# Reshaping an antibody against a BrnT family toxin

A tryptophan on a β-strand is the landmark of this site on the target, a BrnT family toxin. The site also takes in aliphatic strand residues, a helix bearing several acidic side chains, and loops rich in arginine. The binder was an antibody Fv. All structures and binding outcomes here were computed from models of the complex, and none was measured.

Target sequence: MAIGFEWDERKRASNERKHGVDLLRAARIFEGEVLEAPDRRRDYGEPRFIAIGLVGDDCFVLVWTPRNGRRRLISAWKGGRDERQIHQDRVSGRNPRDG

Starting design: VH: QVQLQQSDAELVKPGASVKISCKASGYDFTKRILHWAKQKPEQGLEWIGYIYSKYDITKYNEKFKGKATLTADKSSSTAYMQLNSLTSEDSAVYFCKREGGNHWGQGTTLTVSS VL: DIQMTQSPASLSVSVGETVTITCRASENIKNRLAWYQQKQGKSPQLLVYAASNLADGVPSRFSGSGSGTQYSLKINSLQSEDFGSYYCQHNYKLPLTFGGGTRLEIK

Structure prediction before any mutation:
Amino acid sequence: MAIGFEWDERKRASNERKHGVDLLRAARIFEGEVLEAPDRRRDYGEPRFIAIGLVGDDCFVLVWTPRNGRRRLISAWKGGRDERQIHQDRVSGRNPRDG
Amino acid sequence: QVQLQQSDAELVKPGASVKISCKASGYDFTKRILHWAKQKPEQGLEWIGYIYSKYDITKYNEKFKGKATLTADKSSSTAYMQLNSLTSEDSAVYFCKREGGNHWGQGTTLTVSS
Amino acid sequence: DIQMTQSPASLSVSVGETVTITCRASENIKNRLAWYQQKQGKSPQLLVYAASNLADGVPSRFSGSGSGTQYSLKINSLQSEDFGSYYCQHNYKLPLTFGGGTRLEIK
């Protein structure tokens, strides 16, 4: 069962200006396996989550919050080498590390 | 220049807990995985786990789950490893090591003695 | 978990000799293997990464080779500063594991 997405078009446009990443393209990481963790960088007054995954050759980091049974997309950017590594390590003993 | 500076040697009694620190400098601490390893005098090296402090993501060797807890303080660029319920089997030198390159802490000797 | 079997456990050799240390992995690790040198009382130091690449500053008398499950570290024309312990480590899957080590002593 697929969980739906929701987003604000102004925030989508802002994210593309700031990070060069379309939120909806980044959300495609959920079509594959993702590593998720609570977003503890700040106290946002709401539960937020970080998801790390791949779309083609790109690694994305996506921040979302639960809303109305959907994932509300907040921000996204490209992950670096260590984010790729952490995604590859998401299940111990399963996936090779890039080295 | 990348440096990892570990806390001083510890002498503790069985059953206690200890918190070993690893202070990073010369790179962005939040952008690199930091590993921890154990070396007993008569044995080789064991990988304990790692932390990625940007998102507080940790991975543990199953052997050390419940024994070690990895945390980090981003504002001081310092990683911590807490070891609980110490026994003589925990007596070892503990190292932090940055992912990539040749960047090791100097080691912290832990002695657990009754 | 991937087991790393390292041999020999210890070795006594003379300066100028050639030494080979071997490391066998319990499964194919696709060249994701490092070699470390450790002097007594010091942290390990990287010699070789990805099976065959020399780390920065490592003398050319060191070389790594192998593939699949079998890997070797070779030291040509051993120098007095080469004594100490040597470890292999795979970086293929979690958990990361080390070989049991080789103690290299100069006669």

HC and LC mark the binder's heavy and light chains, and residues without a chain label belong to the target. Numbering is sequential along each chain. Each round applied its swaps to the running best, initially the starting design.

## Round 1: HC Y55E and LC Y92K/L94F

The HC Y55E and LC Y92K/L94F variant was predicted to bind far less tightly than the starting design. HC Y55, in CDR-H2, had rested against I50, I52, V61, W77 and E83, with a hydrogen bond to W77. The variant docked differently, placing the glutamate by P66, R67 and N68. In CDR-L3, LC K92 lost the contacts with P96 and R97, while LC F94 landed near E36 and F49.

A carboxylate probably suits the largely nonpolar patch around W77 poorly, although all three swaps could have contributed. None was kept.

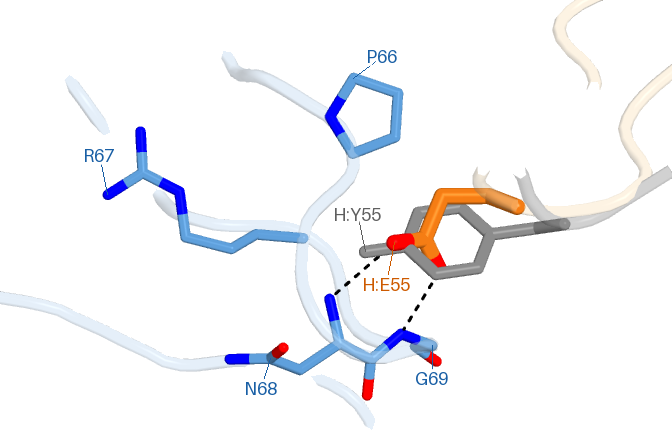
HC Y55E with the old binder laid onto the new pose, showing the old side chain in gray, the new one in orange and target P66, R67, N68 and G69 in blue. The close-ups each come from a single predicted structure, whose polar contacts are dashed; the discussion ignores those that don't recur across predictions.

## Round 2: HC K31R/R32W and LC Y92F

With HC K31R/R32W and LC Y92F, predicted affinity fell steeply. In CDR-H1, HC K31 had only grazed D82, whereas HC R32 had formed a salt bridge to it that tryptophan cannot make. LC Y92 had lain against P96. The variant could not be placed reliably, so the missing charge was only a plausible cause. The starting design stayed.

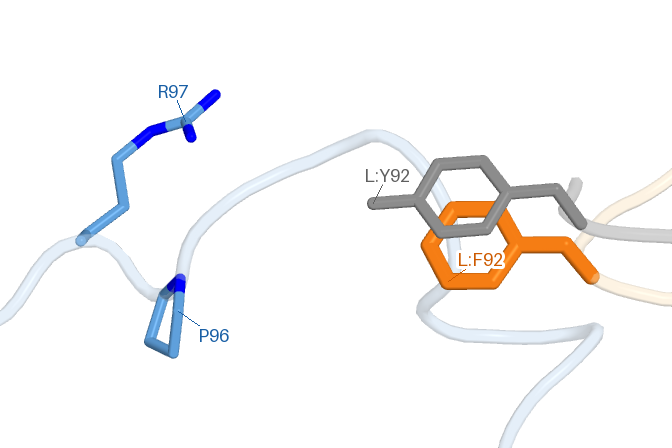
LC Y92F with target P96 and R97.

## Round 3: HC Y52R/K59E/E99R

Binding was modelled for HC Y52R/K59E/E99R, which made little difference either way. HC R52 replaced a hydrogen bond to E83 with a salt bridge. HC E59 paired with R90, where lysine had bonded to the backbone of D89 and R90. In CDR-H3, HC position 99 switched its salt bridge from R97 to D82.

Meanwhile, HC K54 lost its bridge to E83 and CDR-L3 lost backbone hydrogen bonds, which may have offset the new charge pairs. The swaps were not carried forward.

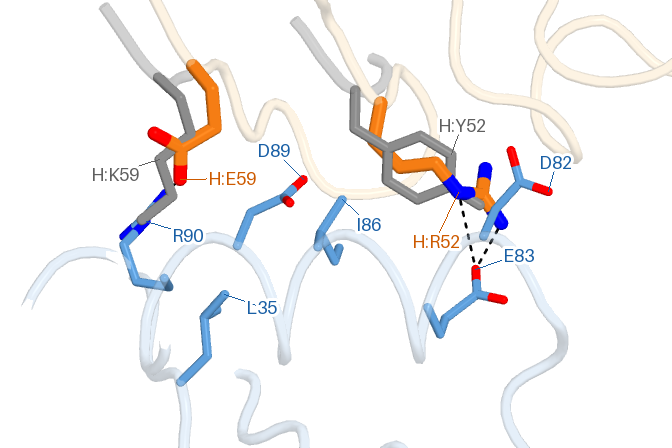
HC Y52R/K59E with target D82, E83, I86, D89 and R90.

## Round 4: HC I33H and LC N91W/L96Q

After HC I33H and LC N91W/L96Q, the complex was expected to form much less readily. HC I33 had sat against D82, Q85 and I86 on the helix, while both light-chain residues had merely brushed R97. A polar ring at the helix or a bulky tryptophan in CDR-L3 may have fitted badly, but no dependable structure emerged to check this. The variant was dropped.

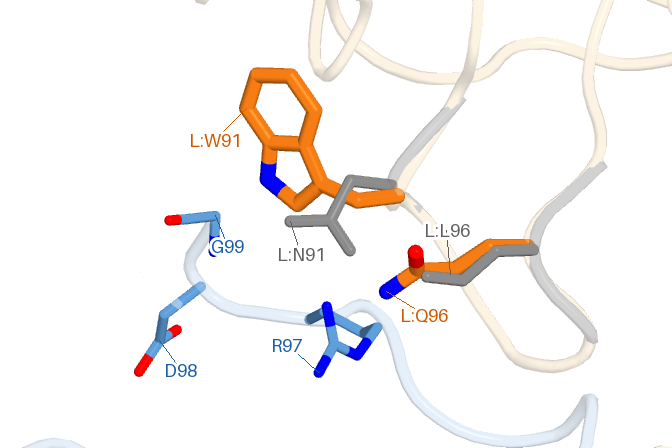
LC N91W/L96Q laid onto the earlier design's pose, with target R97, D98 and G99.

## Round 5: HC R32P/Y50V/Y55F

In the model, the HC R32P/Y50V/Y55F variant bound less tightly than the running best. Proline gave up the salt bridge to D82. HC V50 still touched I86 but lacked the tyrosine's packing and hydrogen bond with D89. HC F55 stayed on the nonpolar patch, without a hydroxyl to bond to W77.

The binder also shifted, and HC I33 lost its backbone hydrogen bond to D82, perhaps because the neighbouring proline constrained the loop. The starting design remained the running best.

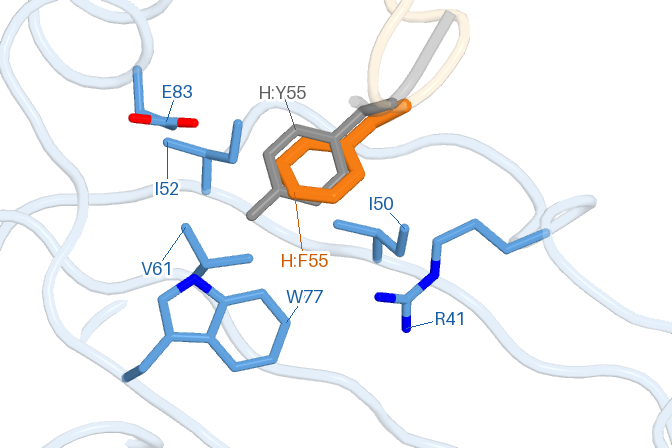
HC Y55F with target R41, I50, I52, V61, W77 and E83.

## Round 6: HC Y52F/D56Y and LC L94M

With HC Y52F/D56Y and LC L94M, predicted affinity went up. HC F52 kept its ring against D82, E83 and I86 while shedding the hydrogen bond to E83. HC Y56 leaned on R40, which aspartate had hardly reached. LC M94 retained only the D89 contact, and HC K59 let go of D89 and R90.

Aromatic rings sit well against arginine, so the R40 contact was a plausible benefit, as was new packing of HC I57 on A37. No swap was isolated, and all three entered the running best.

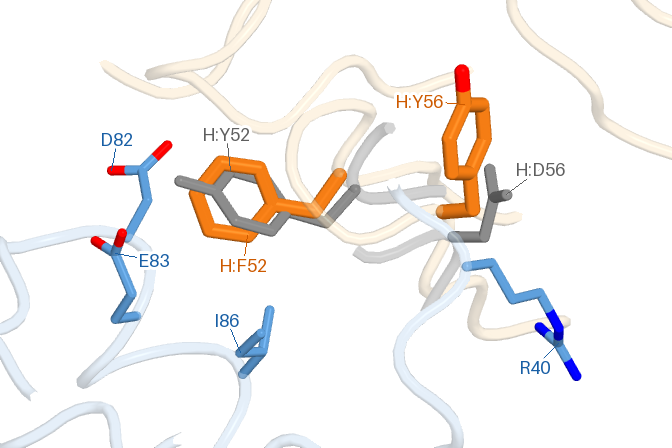
HC Y52F/D56Y with target R40, D82, E83 and I86.

## Round 7: HC E99N

HC E99N was evaluated alone and helped predicted binding. In the running best, this CDR-H3 glutamate no longer paired with R97 and only skimmed D82 and Q85. Asparagine hydrogen-bonded to both and packed against D82.

A neutral amide can donate hydrogen bonds where a carboxylate would repel D82, which likely explained the gain, even though HC Y50 lost its hold on D89. The swap was carried forward.

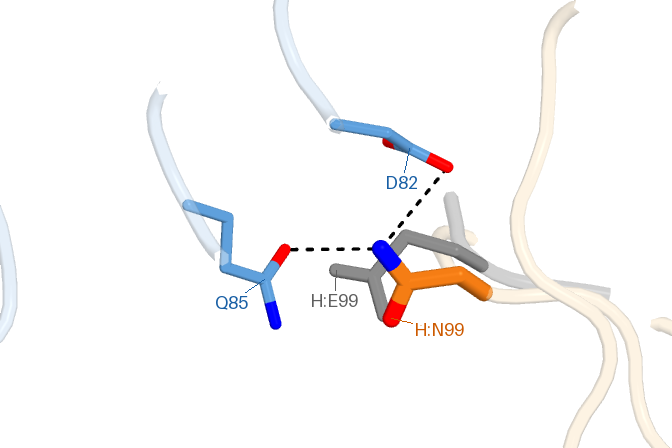
HC E99N with target D82 and Q85.

## Round 8: LC Y92L

After LC Y92L, the complex was predicted to form about as readily as before. The tyrosine had packed against R94 and shared a backbone hydrogen bond with it, whereas leucine found no lasting partner. The binder shifted and HC K54 settled against W77, possibly compensating. The ring thus seemed dispensable, but the running best was left unchanged.

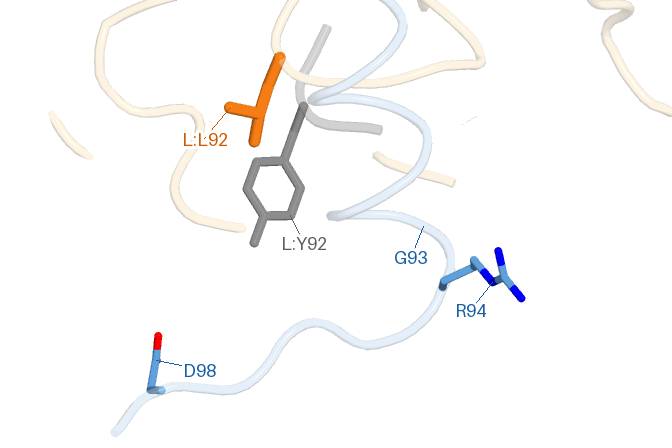
LC Y92L with target G93, R94 and D98.

## Round 9: HC R32L and LC R32E/Y92G

The HC R32L and LC R32E/Y92G variant was computed to bind less tightly than the running best. HC L32 still touched D82 but could not form the salt bridge. LC E32, in CDR-L1, gained a bridge to R94, while LC G92 lost the packing and backbone bond there. HC Y56 also came off R40.

The new charge pair in the target's tail apparently did not repay these losses, and the swaps were discarded.

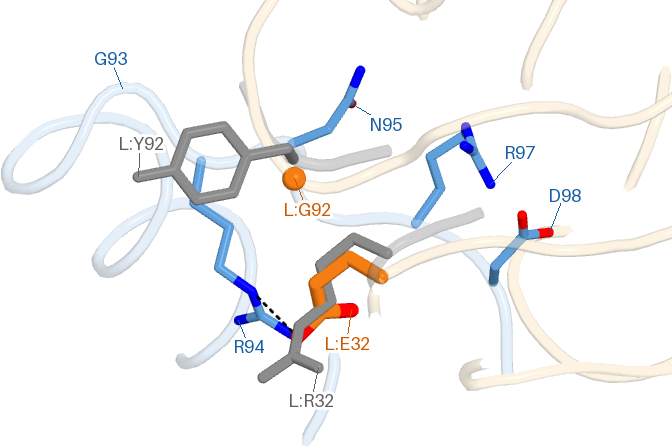
LC R32E/Y92G with target G93, R94, N95, R97 and D98.

## Round 10: HC Y56D/N99D and LC K30N

For HC Y56D/N99D and LC K30N, computed affinity dropped sharply. The swaps removed the ring that had lain on R40 and R41, turned the amide beside D82 into an acid, and took a positive charge away from R94. The variant's placement was too uncertain to read contacts from, but lost packing and repulsion from D82 would both fit the earlier rounds. The running best stood.

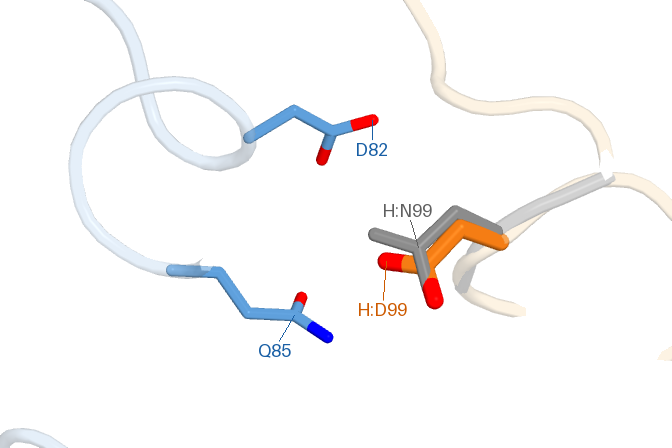
HC N99D laid onto the earlier design's pose, with target D82 and Q85.

## Round 11: HC I33R/Y50I and LC R32N

Modelling indicated that HC I33R/Y50I and LC R32N hurt binding severely. HC R33 gained a salt bridge to D82 and hydrogen bonds to Q85 and the R90 backbone, but lacked isoleucine's backbone bond to D82. HC I50 left I86, and LC N32 had no steady partner where arginine had been marginal.

The binder shifted, and HC N99 lost its bond to Q85. The long arginine may have won its contacts by displacing its neighbours. Nothing was retained.

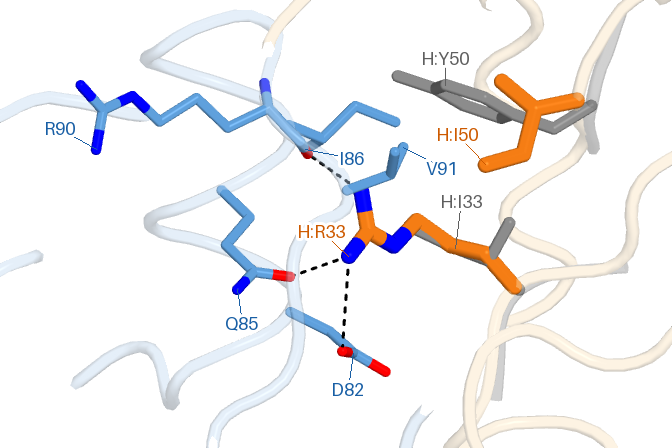
HC I33R/Y50I with the old binder laid onto the new pose, alongside target D82, Q85, I86, R90 and V91.

## Round 12: HC I33R/Y55R and LC Y92H

Following HC I33R/Y55R and LC Y92H, the complex was expected to form far less readily. HC I33 had packed on the helix and LC Y92 on R94, while HC Y55 had covered I50 and V61 and hydrogen-bonded to W77 and E83. No trustworthy arrangement was found for the variant. Putting charges at two nonpolar contacts was the likely liability, and the swaps were set aside.

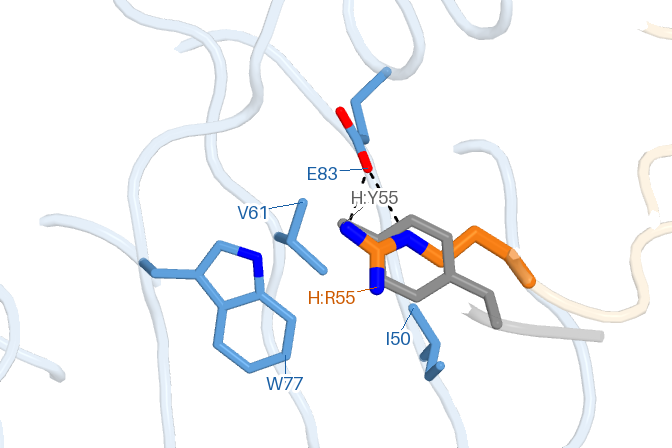
HC Y55R with target I50, V61, W77 and E83.

## Round 13: HC Y50F/K54I and LC K30Y

The HC Y50F/K54I and LC K30Y variant was predicted to hold the target less tightly than the running best. HC F50 kept the I86 contact, HC position 54 stayed peripheral, and LC Y30 exchanged a like-charge approach to R94 for packing on N95.

These local changes did not explain the decline. Losses elsewhere may have mattered, including HC I33 from I86, HC I57 from A37 and the backbone bond of LC Y92 to R94. The running best was unchanged.

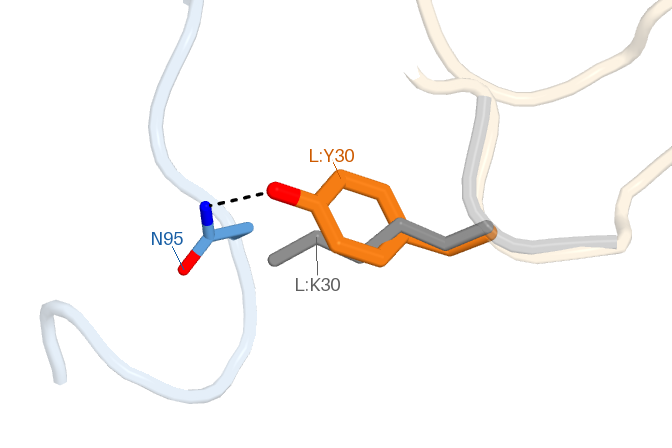
LC K30Y with the old binder laid onto the new pose, alongside target N95.

## Round 14: HC I33L/Y56F and LC Y92L

With HC I33L/Y56F and LC Y92L, predicted affinity rose. HC L33 preserved the backbone bond to D82 and the packing on D82 and I86. HC F56 stayed against R40 and R41, suggesting that the hydroxyl was unnecessary. LC L92 packed on R94, with its backbone bond now to N95, and HC K59 gained a salt bridge to D89.

Since LC Y92L alone had been neutral, the gain probably involved the heavy-chain swaps, by themselves or in combination with it. This variant became the running best.

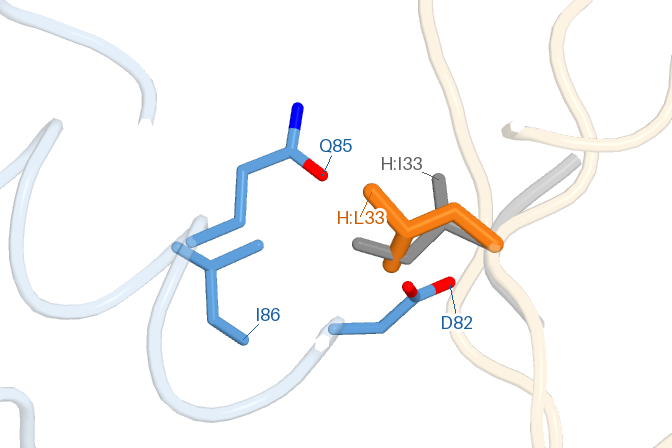
HC I33L with target D82, Q85 and I86.

## Round 15: HC R32K/L33I/F52Y

When evaluated, HC R32K/L33I/F52Y greatly hurt predicted binding. HC K32 kept the salt bridge to D82 but not arginine's packing. HC I33 added contact with Q85, and HC Y52 regained its hydrogen bond to E83.

Elsewhere, HC K59 and LC M94 lost their polar bonds to D89, and HC N99 stopped packing on D82. These changes only partly accounted for so large a fall from conservative swaps, none of which was kept.

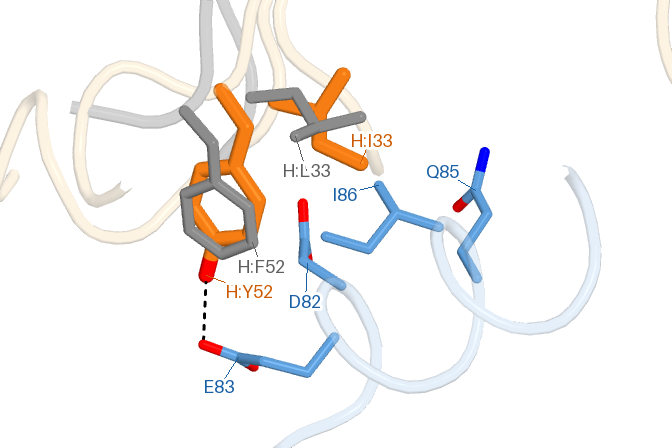
HC L33I/F52Y with target D82, E83, Q85 and I86.

## Round 16: HC N99D and LC K30N/M94L

After HC N99D and LC K30N/M94L, the modelled complex formed much less readily. HC D99 lost the hydrogen bonds to D82 and Q85 and set a negative charge beside D82, although it also bridged to R94. LC N30 made no stable contact, and LC L94 touched D89 without the backbone bond.

Repulsion from D82 was again a reasonable suspect, along with the loss of the HC K59 bridge to D89. The variant was not adopted.

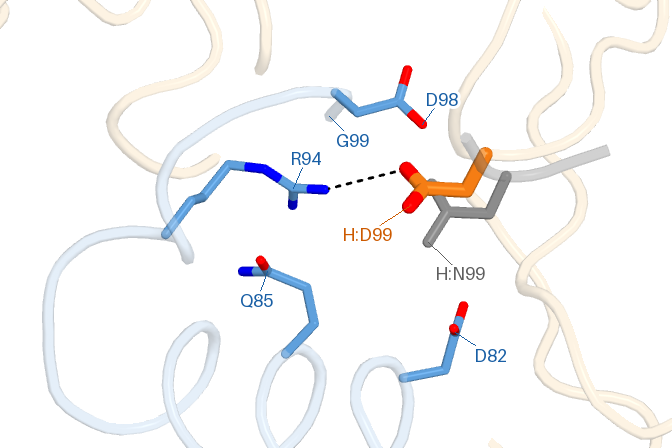
HC N99D with target D82, Q85, R94, D98 and G99.

## Round 17: LC K30D/L92Y/K93I

The LC K30D/L92Y/K93I variant was predicted to bind about as tightly as the running best. LC D30 removed the like charge near R94 without forming a salt bridge. LC Y92 reproduced leucine's contacts with R94 and N95, and LC I93 lay against G93 as lysine had. These contacts seemed to depend little on side-chain identity, and the running best stayed.

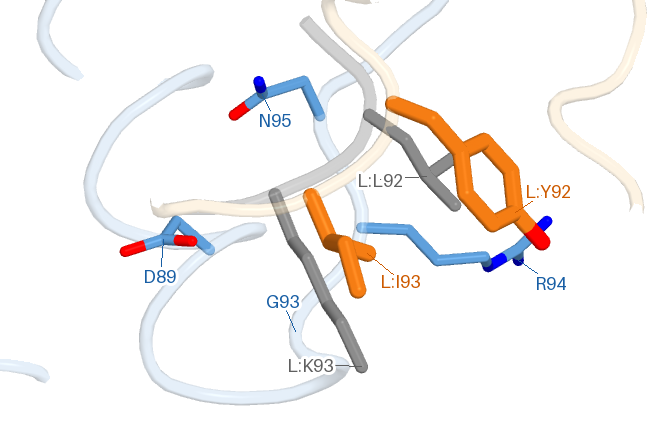
LC L92Y/K93I with target D89, G93, R94 and N95.

## The final design and what the target wants

The overall best was the design from round 14, which carried HC I33L/Y52F/D56F/E99N and LC Y92L/L94M relative to the start. It was predicted to bind far better than the starting design, and its interface was modelled with confidence.

Final design: VH: QVQLQQSDAELVKPGASVKISCKASGYDFTKRLLHWAKQKPEQGLEWIGYIFSKYFITKYNEKFKGKATLTADKSSSTAYMQLNSLTSEDSAVYFCKRNGGNHWGQGTTLTVSS VL: DIQMTQSPASLSVSVGETVTITCRASENIKNRLAWYQQKQGKSPQLLVYAASNLADGVPSRFSGSGSGTQYSLKINSLQSEDFGSYYCQHNLKMPLTFGGGTRLEIK

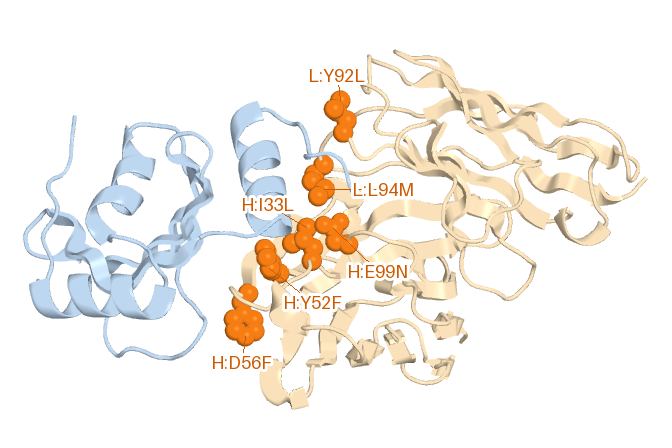
The whole final complex, with the target in pale blue, the binder in pale orange and side chains that differ from the start as orange spheres.

The predictions favored a heavy-chain grip on the acidic helix, centred on D82. Arginine at HC 32 supplied a salt bridge and packing, leucine at HC 33 a backbone bond and contact with I86, and asparagine at HC 99 hydrogen bonds to D82 and Q85. Only the asparagine's benefit was shown in isolation. Aromatic rings at HC 50 and HC 52 covered I86, and lysine at HC 59 paired with D89.

Beside the helix, the favored designs had tyrosine at HC 55, with its ring on I50, V61 and W77 and a hydroxyl for hydrogen bonding, and an aromatic ring at HC 56 against R40 and R41. The light chain placed methionine at LC 94 against D89 and was more forgiving along the target's tail, where leucine or tyrosine served at LC 92.

The predictions argued against an acid at HC 99 and, through combined swaps, against charges at HC 33 or HC 55, replacing HC R32, or removing the ring at HC 50. They favored preserving the fit around the helix and the tryptophan over adding salt bridges at its expense.